# Designing an antibody against an acyl carrier protein

The target is the acyl carrier protein of Methylomagnum ishizawai: MPQASQVHQWMISYLGELLDLPEADIDPEAHLANYGLDSTDVMVIAGALEEQFSLEVDPIFFLRNATVKDIVDDLKNSGIVG

The starting antibody Fv, with chains numbered sequentially (H: marks heavy, L: light, and unprefixed residues are the target's): VH: QVQLQESGAELVRPGASVKLSCKASGYTSTFDVDNWVKQRPGQGLEWIGNIFTRWDFINYNQKFKDKATLTVDKSSNTAYIQLSSPTSEDSAVYYCTRQGVRTEYWGQGTTLTVSA VL: DIQLTQSPALMSASPGEKVTMTCSASSSDYEYYWYQQKPRSSPKPWIYLTSNLASGVPARFSGSGSGTSYSLTISSMEAEDAATYYCQQDDGFIYTFGGGTKLELK

Predicted structure:
Amino acid sequence: MPQASQVHQWMISYLGELLDLPEADIDPEAHLANYGLDSTDVMVIAGALEEQFSLEVDPIFFLRNATVKDIVDDLKNSGIVG
Amino acid sequence: QVQLQESGAELVRPGASVKLSCKASGYTSTFDVDNWVKQRPGQGLEWIGNIFTRWDFINYNQKFKDKATLTVDKSSNTAYIQLSSPTSEDSAVYYCTRQGVRTEYWGQGTTLTVSA
Amino acid sequence: DIQLTQSPALMSASPGEKVTMTCSASSSDYEYYWYQQKPRSSPKPWIYLTSNLASGVPARFSGSGSGTSYSLTISSMEAEDAATYYCQQDDGFIYTFGGGTKLELK
Repeated sequence: MPQASQVHQWMISYLGELLDLPEADIDPEAHLANYGLDSTDVMVIAGALEEQFSLEVDPIFFLRNATVKDIVDDLKNSGIVG
Repeated sequence: QVQLQESGAELVRPGASVKLSCKASGYTSTFDVDNWVKQRPGQGLEWIGNIFTRWDFINYNQKFKDKATLTVDKSSNTAYIQLSSPTSEDSAVYYCTRQGVRTEYWGQGTTLTVSA
Repeated sequence: DIQLTQSPALMSASPGEKVTMTCSASSSDYEYYWYQQKPRSSPKPWIYLTSNLASGVPARFSGSGSGTSYSLTISSMEAEDAATYYCQQDDGFIYTFGGGTKLELK
């Protein structure tokens, strides 16, 4: 079972590469739409996350959350990550 | 660079089922989203439906639920739309799209003509 | 059913004129996009998430809006901007296109 901190860091690194930004400029509490990411982008990112950590998650977890922090917290509170 | 190659123009008789294809080439991923869009001559765009390939999750515009069947062959990276019982109202250009993270590609369109 | 109404359906502009077209929705809580289509060509993504220009789109284009009212603006019309523009909304799963605004060079 992946740890919340591992998933969080992976998402920050993934977004940094995607957006061509330093990881320090990725604010985990900022709304993902502030980075030009729409709901379909979030779904595609969710697929990449599931592949990276060998997870299977109802996609609604990603669409109901607006930030990296909220996504990771939701996964943790649901017992999917540690 | 992704390119979407749609199947060639089709002329069919009413009621003769037809299946159109959309092959993606270049780099793509298994968690991209495939869409189909209809455009009648001189008319606007109508979204038919999509497939979220990772989950085999399919969504349809209710108008097309009983007309169109969407499938994907992951091994050949090809999306399909099958149209049941075509009528002249189905004569249109059919576009496929593929969406990835901040990317969106469109095919060239397939013209379907359903004879009178 | 979700309704997405574009206005005007047809408009003309001379080179250098400011152009604004609108897209109105029957409900909120959707994401908004614009596409450009020229005759005998597939639509091209033009503006995403209300205001972000797609790659290669000239800086004279801008998008704005909130709630149920959105617009596409060309600060100074160029001949190459003559096209049909479609707005689109989606909730991540279900997509809807507007009827289009045909922009002609005057």

All structures and outcomes here are model predictions, and none has been checked by experiment.

## The heavy chain and the target's helices

Q: H:V33, in CDR-H1, rests against T40. What does H:V33->G do?

A: The mutant underperforms the starting design in silico, so that design remains the parent sequence. No reliable pose emerges. Glycine probably removes useful packing and loosens the loop.

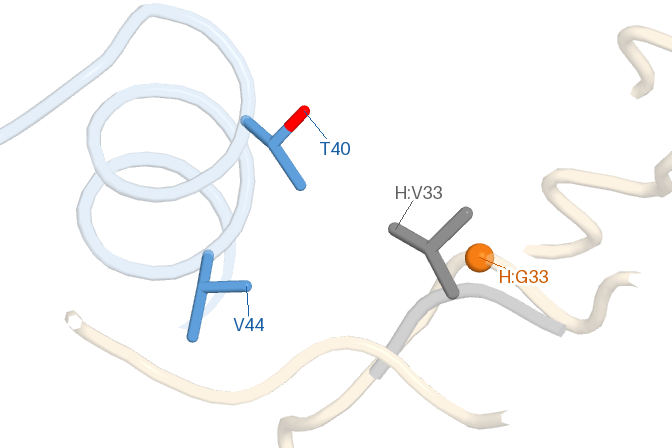
H:V33->G near T40 and V44, with the old side chain gray, the new one orange and target residues blue. Dashes in these pictures mark polar contacts in a single prediction; the text counts only contacts that most of the models share.

Q: H:R54 (CDR-H2) lies against G47 and forms a salt bridge with E50, while H:Q99 (CDR-H3) touches T40. How does H:R54->L with H:Q99->R fare?

A: It underperforms badly in silico, and its pose is uncertain. Leucine cannot pair with E50 and arginine may crowd T40, but the two effects cannot be separated.

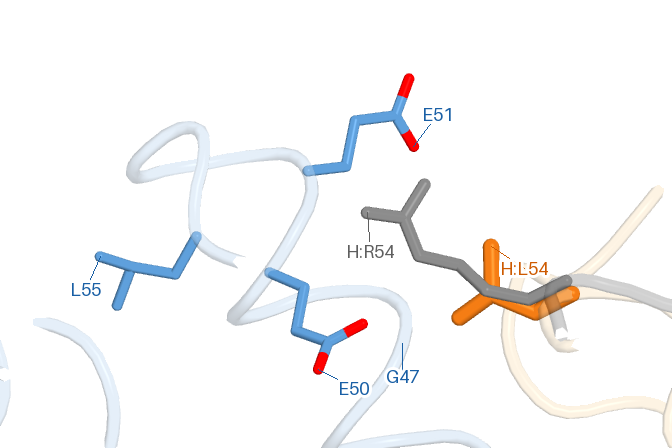
H:R54->L, overlaid on the parent sequence's pose, near G47, E50 and E51.

## Around the G36–D38 loop

Q: L:Y33, in CDR-L1, contacts and hydrogen-bonds to D38. What about L:Y33->H?

A: This mutant outperforms in silico and becomes the parent sequence. Histidine still touches D38, without the hydrogen bond, and H:R54 picks up E51. A smaller polar ring may fit better here, though the contacts offer no clear explanation.

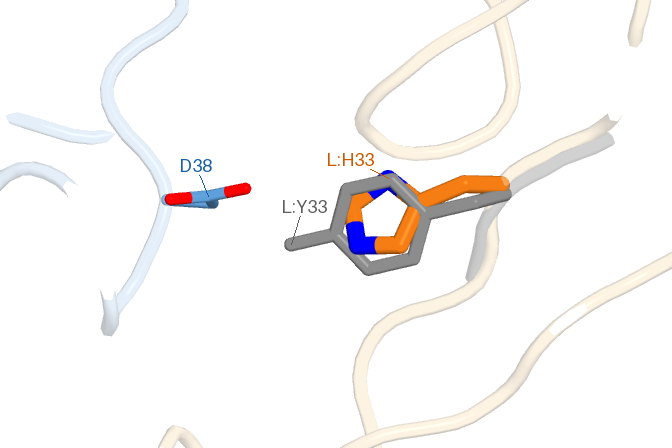
L:Y33->H beside D38.

Q: H:R102 (CDR-H3) lies along L19, G36 and L37 and hydrogen-bonds to the Y35 backbone. Framework residue L:Y48 touches G36. What follows from H:R102->Q plus L:Y48->M?

A: The pair underperforms in silico. Glutamine bonds to the backbones of Y35 and G36 but misses L19, and methionine makes no lasting contact. Lost packing from either could be responsible.

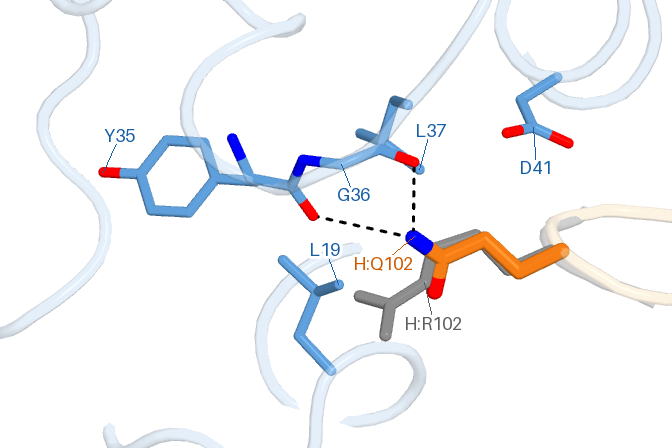
H:R102->Q near L19, Y35, G36 and L37.

Q: L:L49, in CDR-L2, covers A33, G36, L37 and D38. How does L:L49->T compare?

A: In silico it underperforms by a wide margin, with no dependable pose. Leucine's size and nonpolar shape likely suit this loop better than short, polar threonine.

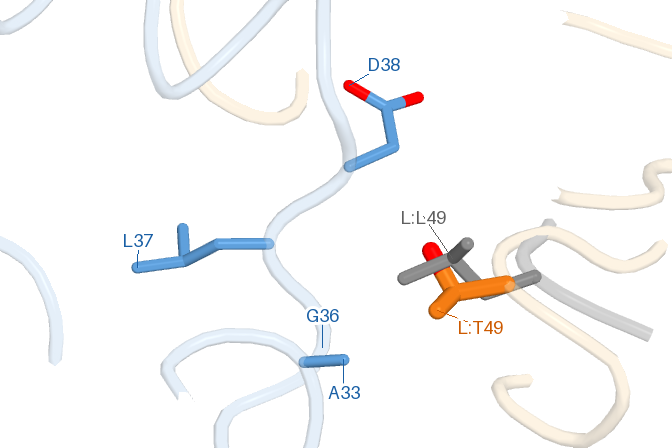
L:L49->T beside A33 and G36–D38.

Q: L:Y95 (CDR-L3) hydrogen-bonds to T40. What if L:Y95->V accompanies L:L49->R, which replaces that same leucine on the loop?

A: The mutant heavily underperforms in silico and cannot be placed with confidence. Losing leucine is the likelier cause, given the threonine result, even with acidic D38 nearby for arginine. Valine may also contribute.

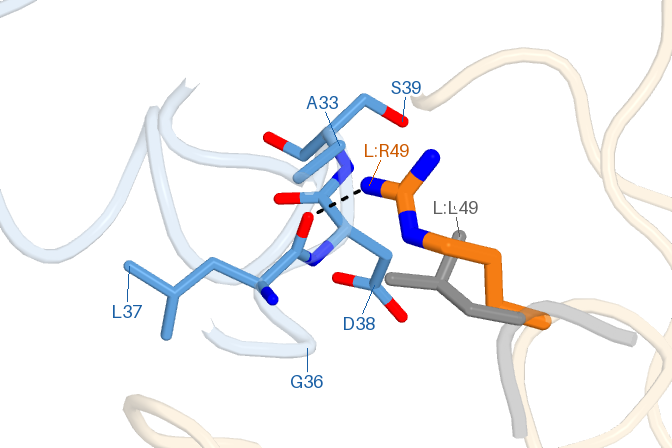
L:L49->R beside A33 and G36–S39.

## T40 and the neighboring helix surface

Q: H:Q99 sits against T40, which L:D90 (CDR-L3) only grazes. What do H:Q99->K and L:D90->N bring?

A: Together they outperform in silico, and both are kept. Lysine stays against T40, asparagine brushes D38 and T40, L:H33 gains a hydrogen bond to D38, and H:R54 leaves E51. Both mutations make the binder more positive, which plausibly suits nearby D38 and D41.

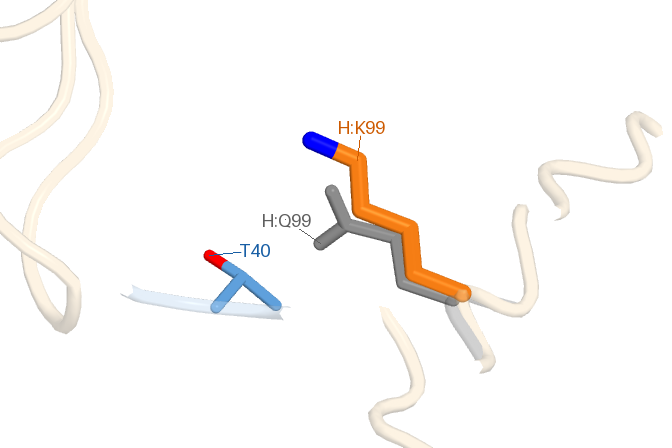
H:Q99->K beside T40.

Q: H:F31 (CDR-H1) rests on V44, G47 and A48, and L:F93 (CDR-L3) on M43 and L63. How do H:F31->H and L:F93->L perform?

A: The double mutant outperforms in silico and takes over as the parent sequence. Histidine keeps G47 and A48 and hydrogen-bonds to E51, while leucine keeps L63. A polar ring may suit the helix's acidic edge, but neither mutation is tested alone.

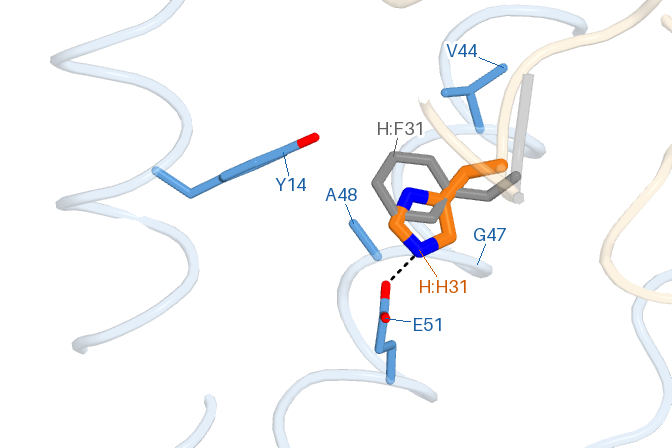
H:F31->H near V44, G47, A48 and E51.

Q: H:R102 spans L19 and Y35–L37, while L:G92 (CDR-L3) skims S39, T40 and M43. What comes of H:R102->N with L:G92->A?

A: It underperforms in silico. Asparagine retains only the main-chain hydrogen bond to D41 and alanine has no stable contact, although L:L93 gains S39, T40 and M43. As with glutamine, the shorter reach at H:102 is a plausible cost.

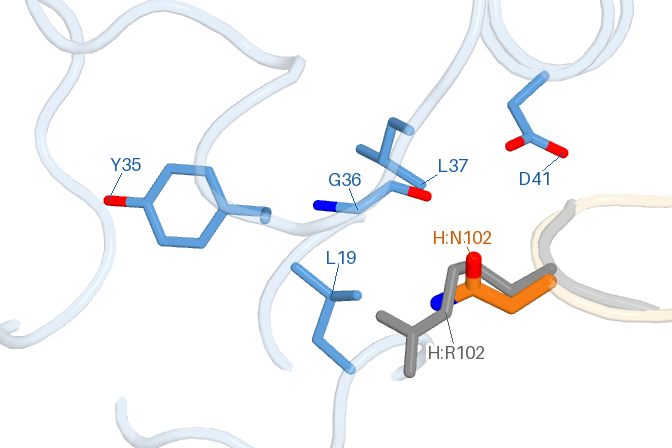
H:R102->N near L19, Y35–L37 and D41.

## The acidic patches

Q: H:R54 pairs with E50 and touches G47 and E51, and L:H33 bonds to D38. What happens with H:R54->H and L:H33->N?

A: The mutant is level in silico, so the parent sequence stays. The new histidine touches G47 and hydrogen-bonds to E50, while asparagine loses D38. Neither the salt bridge nor the D38 bond appears essential.

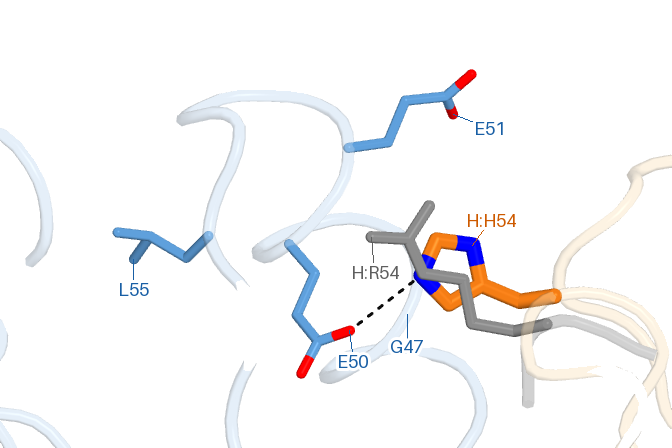
H:R54->H near G47, E50 and E51.

Q: L:E31 (CDR-L1) hydrogen-bonds to S39 despite sitting near like-charged D38, and L:N90 grazes D38 and T40. How about L:E31->D with L:N90->K?

A: This combination underperforms in silico. Aspartate keeps the hydrogen bonds and the repulsion but packs less on S39. Salt bridges form from L:K90 to D38 and from H:K99 to D41, so the contacts leave the decline largely unexplained.

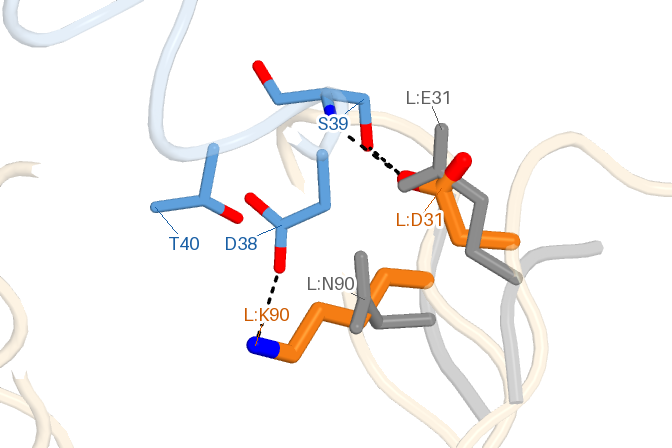
L:E31->D and L:N90->K around D38, S39 and T40.

Q: H:H31 touches G47 and A48 and bonds to E51, while H:G100 (CDR-H3) brushes D41 and V44. What do H:H31->T and H:G100->A change?

A: In silico the result is about even, and neither is adopted. Threonine retains only G47, alanine skims D41, and H:K99 pairs with D41. That bridge may offset the lost E51 bond, or the bond may matter little.

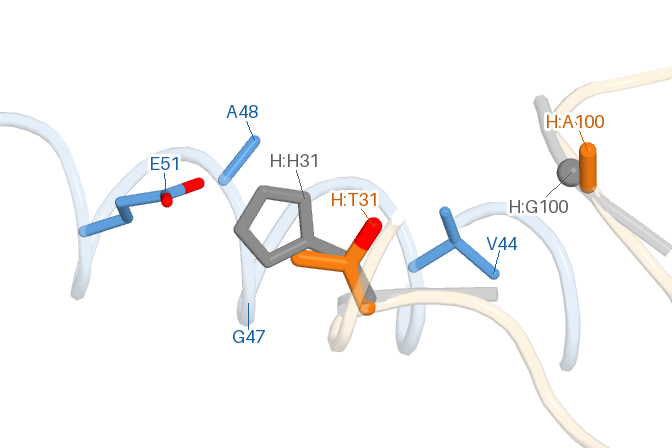
H:H31->T and H:G100->A near V44, G47, A48 and E51.

## The hydrophobic patches and their edges

Q: H:W55 (CDR-H2) covers M43, A46, G47, E50 and P59 and hydrogen-bonds to E50. What if H:W55->V joins L:N90->K, at the margin of D38 and T40?

A: The mutant underperforms in silico. Valine hardly reaches the helix and H:V101 loses I45, although lysine engages D38 and T40. Valine's lack of a polar group may matter, but L:N90->K, shared with an earlier underperformer, is also suspect.

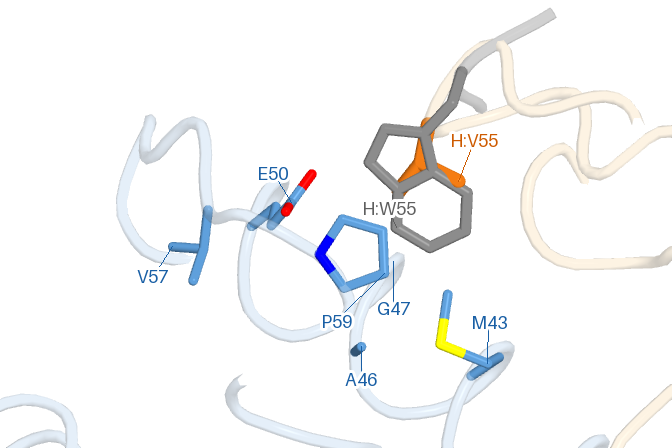
H:W55->V near M43, G47, E50 and P59.

Q: H:R54 bridges to E50, and L:G92 lightly touches S39, T40 and M43. Where do H:R54->N and L:G92->D land?

A: They match the parent sequence in silico and are not kept. Asparagine bonds to the G47 backbone, aspartate makes no steady contact, and L:N90 bonds to S39 and T40. H:54 seems to accept various hydrogen-bond donors.

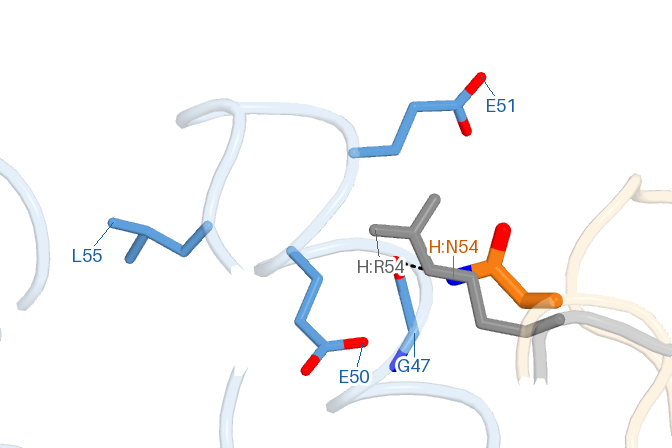
H:R54->N near G47, E50 and E51.

Q: H:V101 (CDR-H3) nestles among L18, D41, V44 and I45, next to the lightly contacting H:G100. What does H:G100->A with H:V101->F do?

A: It underperforms in silico. Phenylalanine reaches L19 and L37 but leaves V44, H:R102 loses Y35 and G36, and L:H33 loses its D38 bond. Since H:G100->A was tolerated in another pairing, the bulky ring probably disturbs its neighbors.

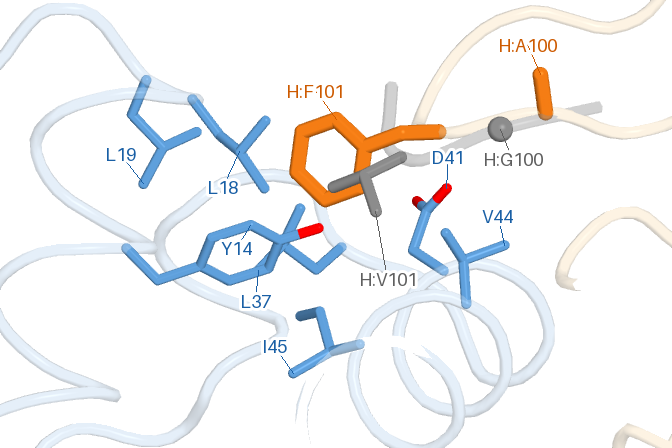
H:V101->F and H:G100->A near L18, L19, L37, V44 and I45.

Q: H:D32 (CDR-H1) grazes V44, and H:W55 stretches from M43 to P59. How do H:D32->Y and H:W55->N fare?

A: The pair outperforms in silico and is carried forward. Tyrosine still only grazes V44, while asparagine hydrogen-bonds to E56. H:R54 now touches M43 and bonds to the V57 backbone, and H:F57 meets P59. Neighbors apparently take over tryptophan's surface, and removing aspartate's charge may also help.

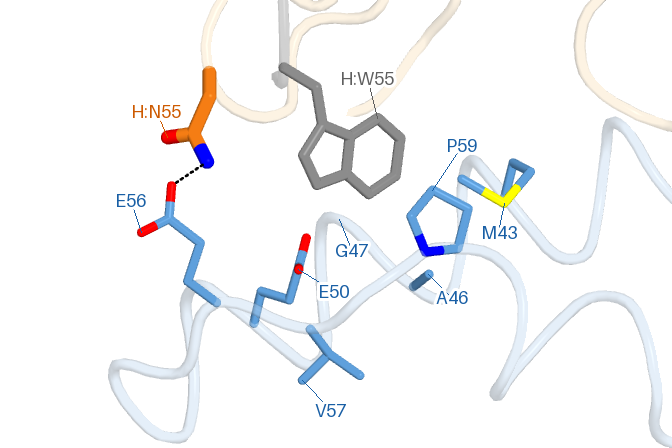
H:W55->N near M43, E50, E56, V57 and P59.

Q: L:Y95 touches and hydrogen-bonds to T40. What is the effect of L:Y95->A?

A: The mutant ties in silico, leaving the parent sequence unchanged. Alanine loses the contact, so tyrosine looks dispensable, perhaps because other residues also meet T40.

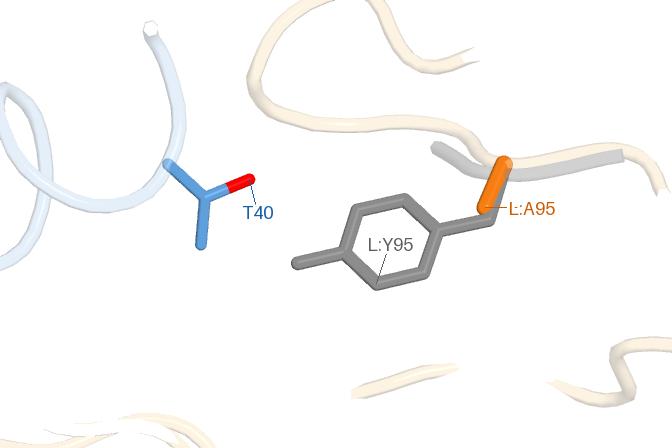
L:Y95->A beside T40.

## What this target wants

The best design carries H:F31->H, H:D32->Y, H:W55->N, H:Q99->K, L:Y33->H, L:D90->N and L:F93->L. It far outperforms the start in silico, with a confidently predicted interface.

Its sequence is: VH: QVQLQESGAELVRPGASVKLSCKASGYTSTHYVDNWVKQRPGQGLEWIGNIFTRNDFINYNQKFKDKATLTVDKSSNTAYIQLSSPTSEDSAVYYCTRKGVRTEYWGQGTTLTVSA VL: DIQLTQSPALMSASPGEKVTMTCSASSSDYEYHWYQQKPRSSPKPWIYLTSNLASGVPARFSGSGSGTSYSLTISSMEAEDAATYYCQQNDGLIYTFGGGTKLELK

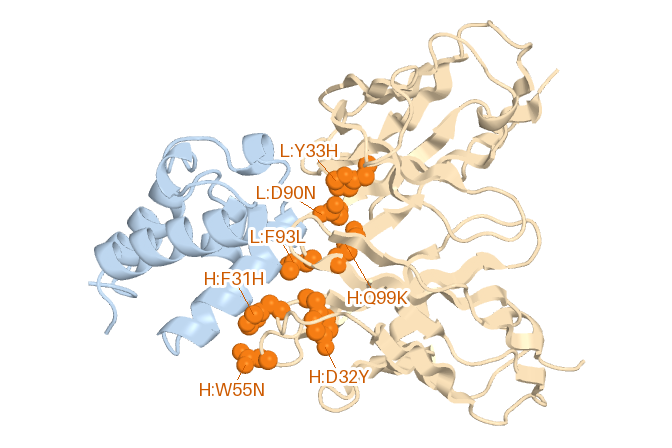
The final complex, with the target pale blue, the binder pale orange and side chains that differ from the start as orange spheres.

The predictions favor well-fitted nonpolar side chains: leucine at L:49 against the G36–D38 loop, valine at H:33, and a compact valine at H:101 among L18, V44 and I45. The long arginine at H:102 appears useful for spanning L19 and the Y35 backbone. Only L:49 and H:33 among these were tested alone.

Around the acidic residues, the models favor polar or moderately positive choices: histidine at H:31 and L:33, a hydrogen-bond donor at H:54, asparagine at H:55 and L:90, and lysine at H:99. L:Y95 appears optional.

The predictions argue against replacing L:L49 or putting glycine at H:33. On weaker evidence from paired mutations, they also disfavor enlarging H:V101, shortening H:R102, lysine at L:90, and H:R54->L with H:Q99->R. An extra salt bridge does not by itself ensure stronger predicted binding.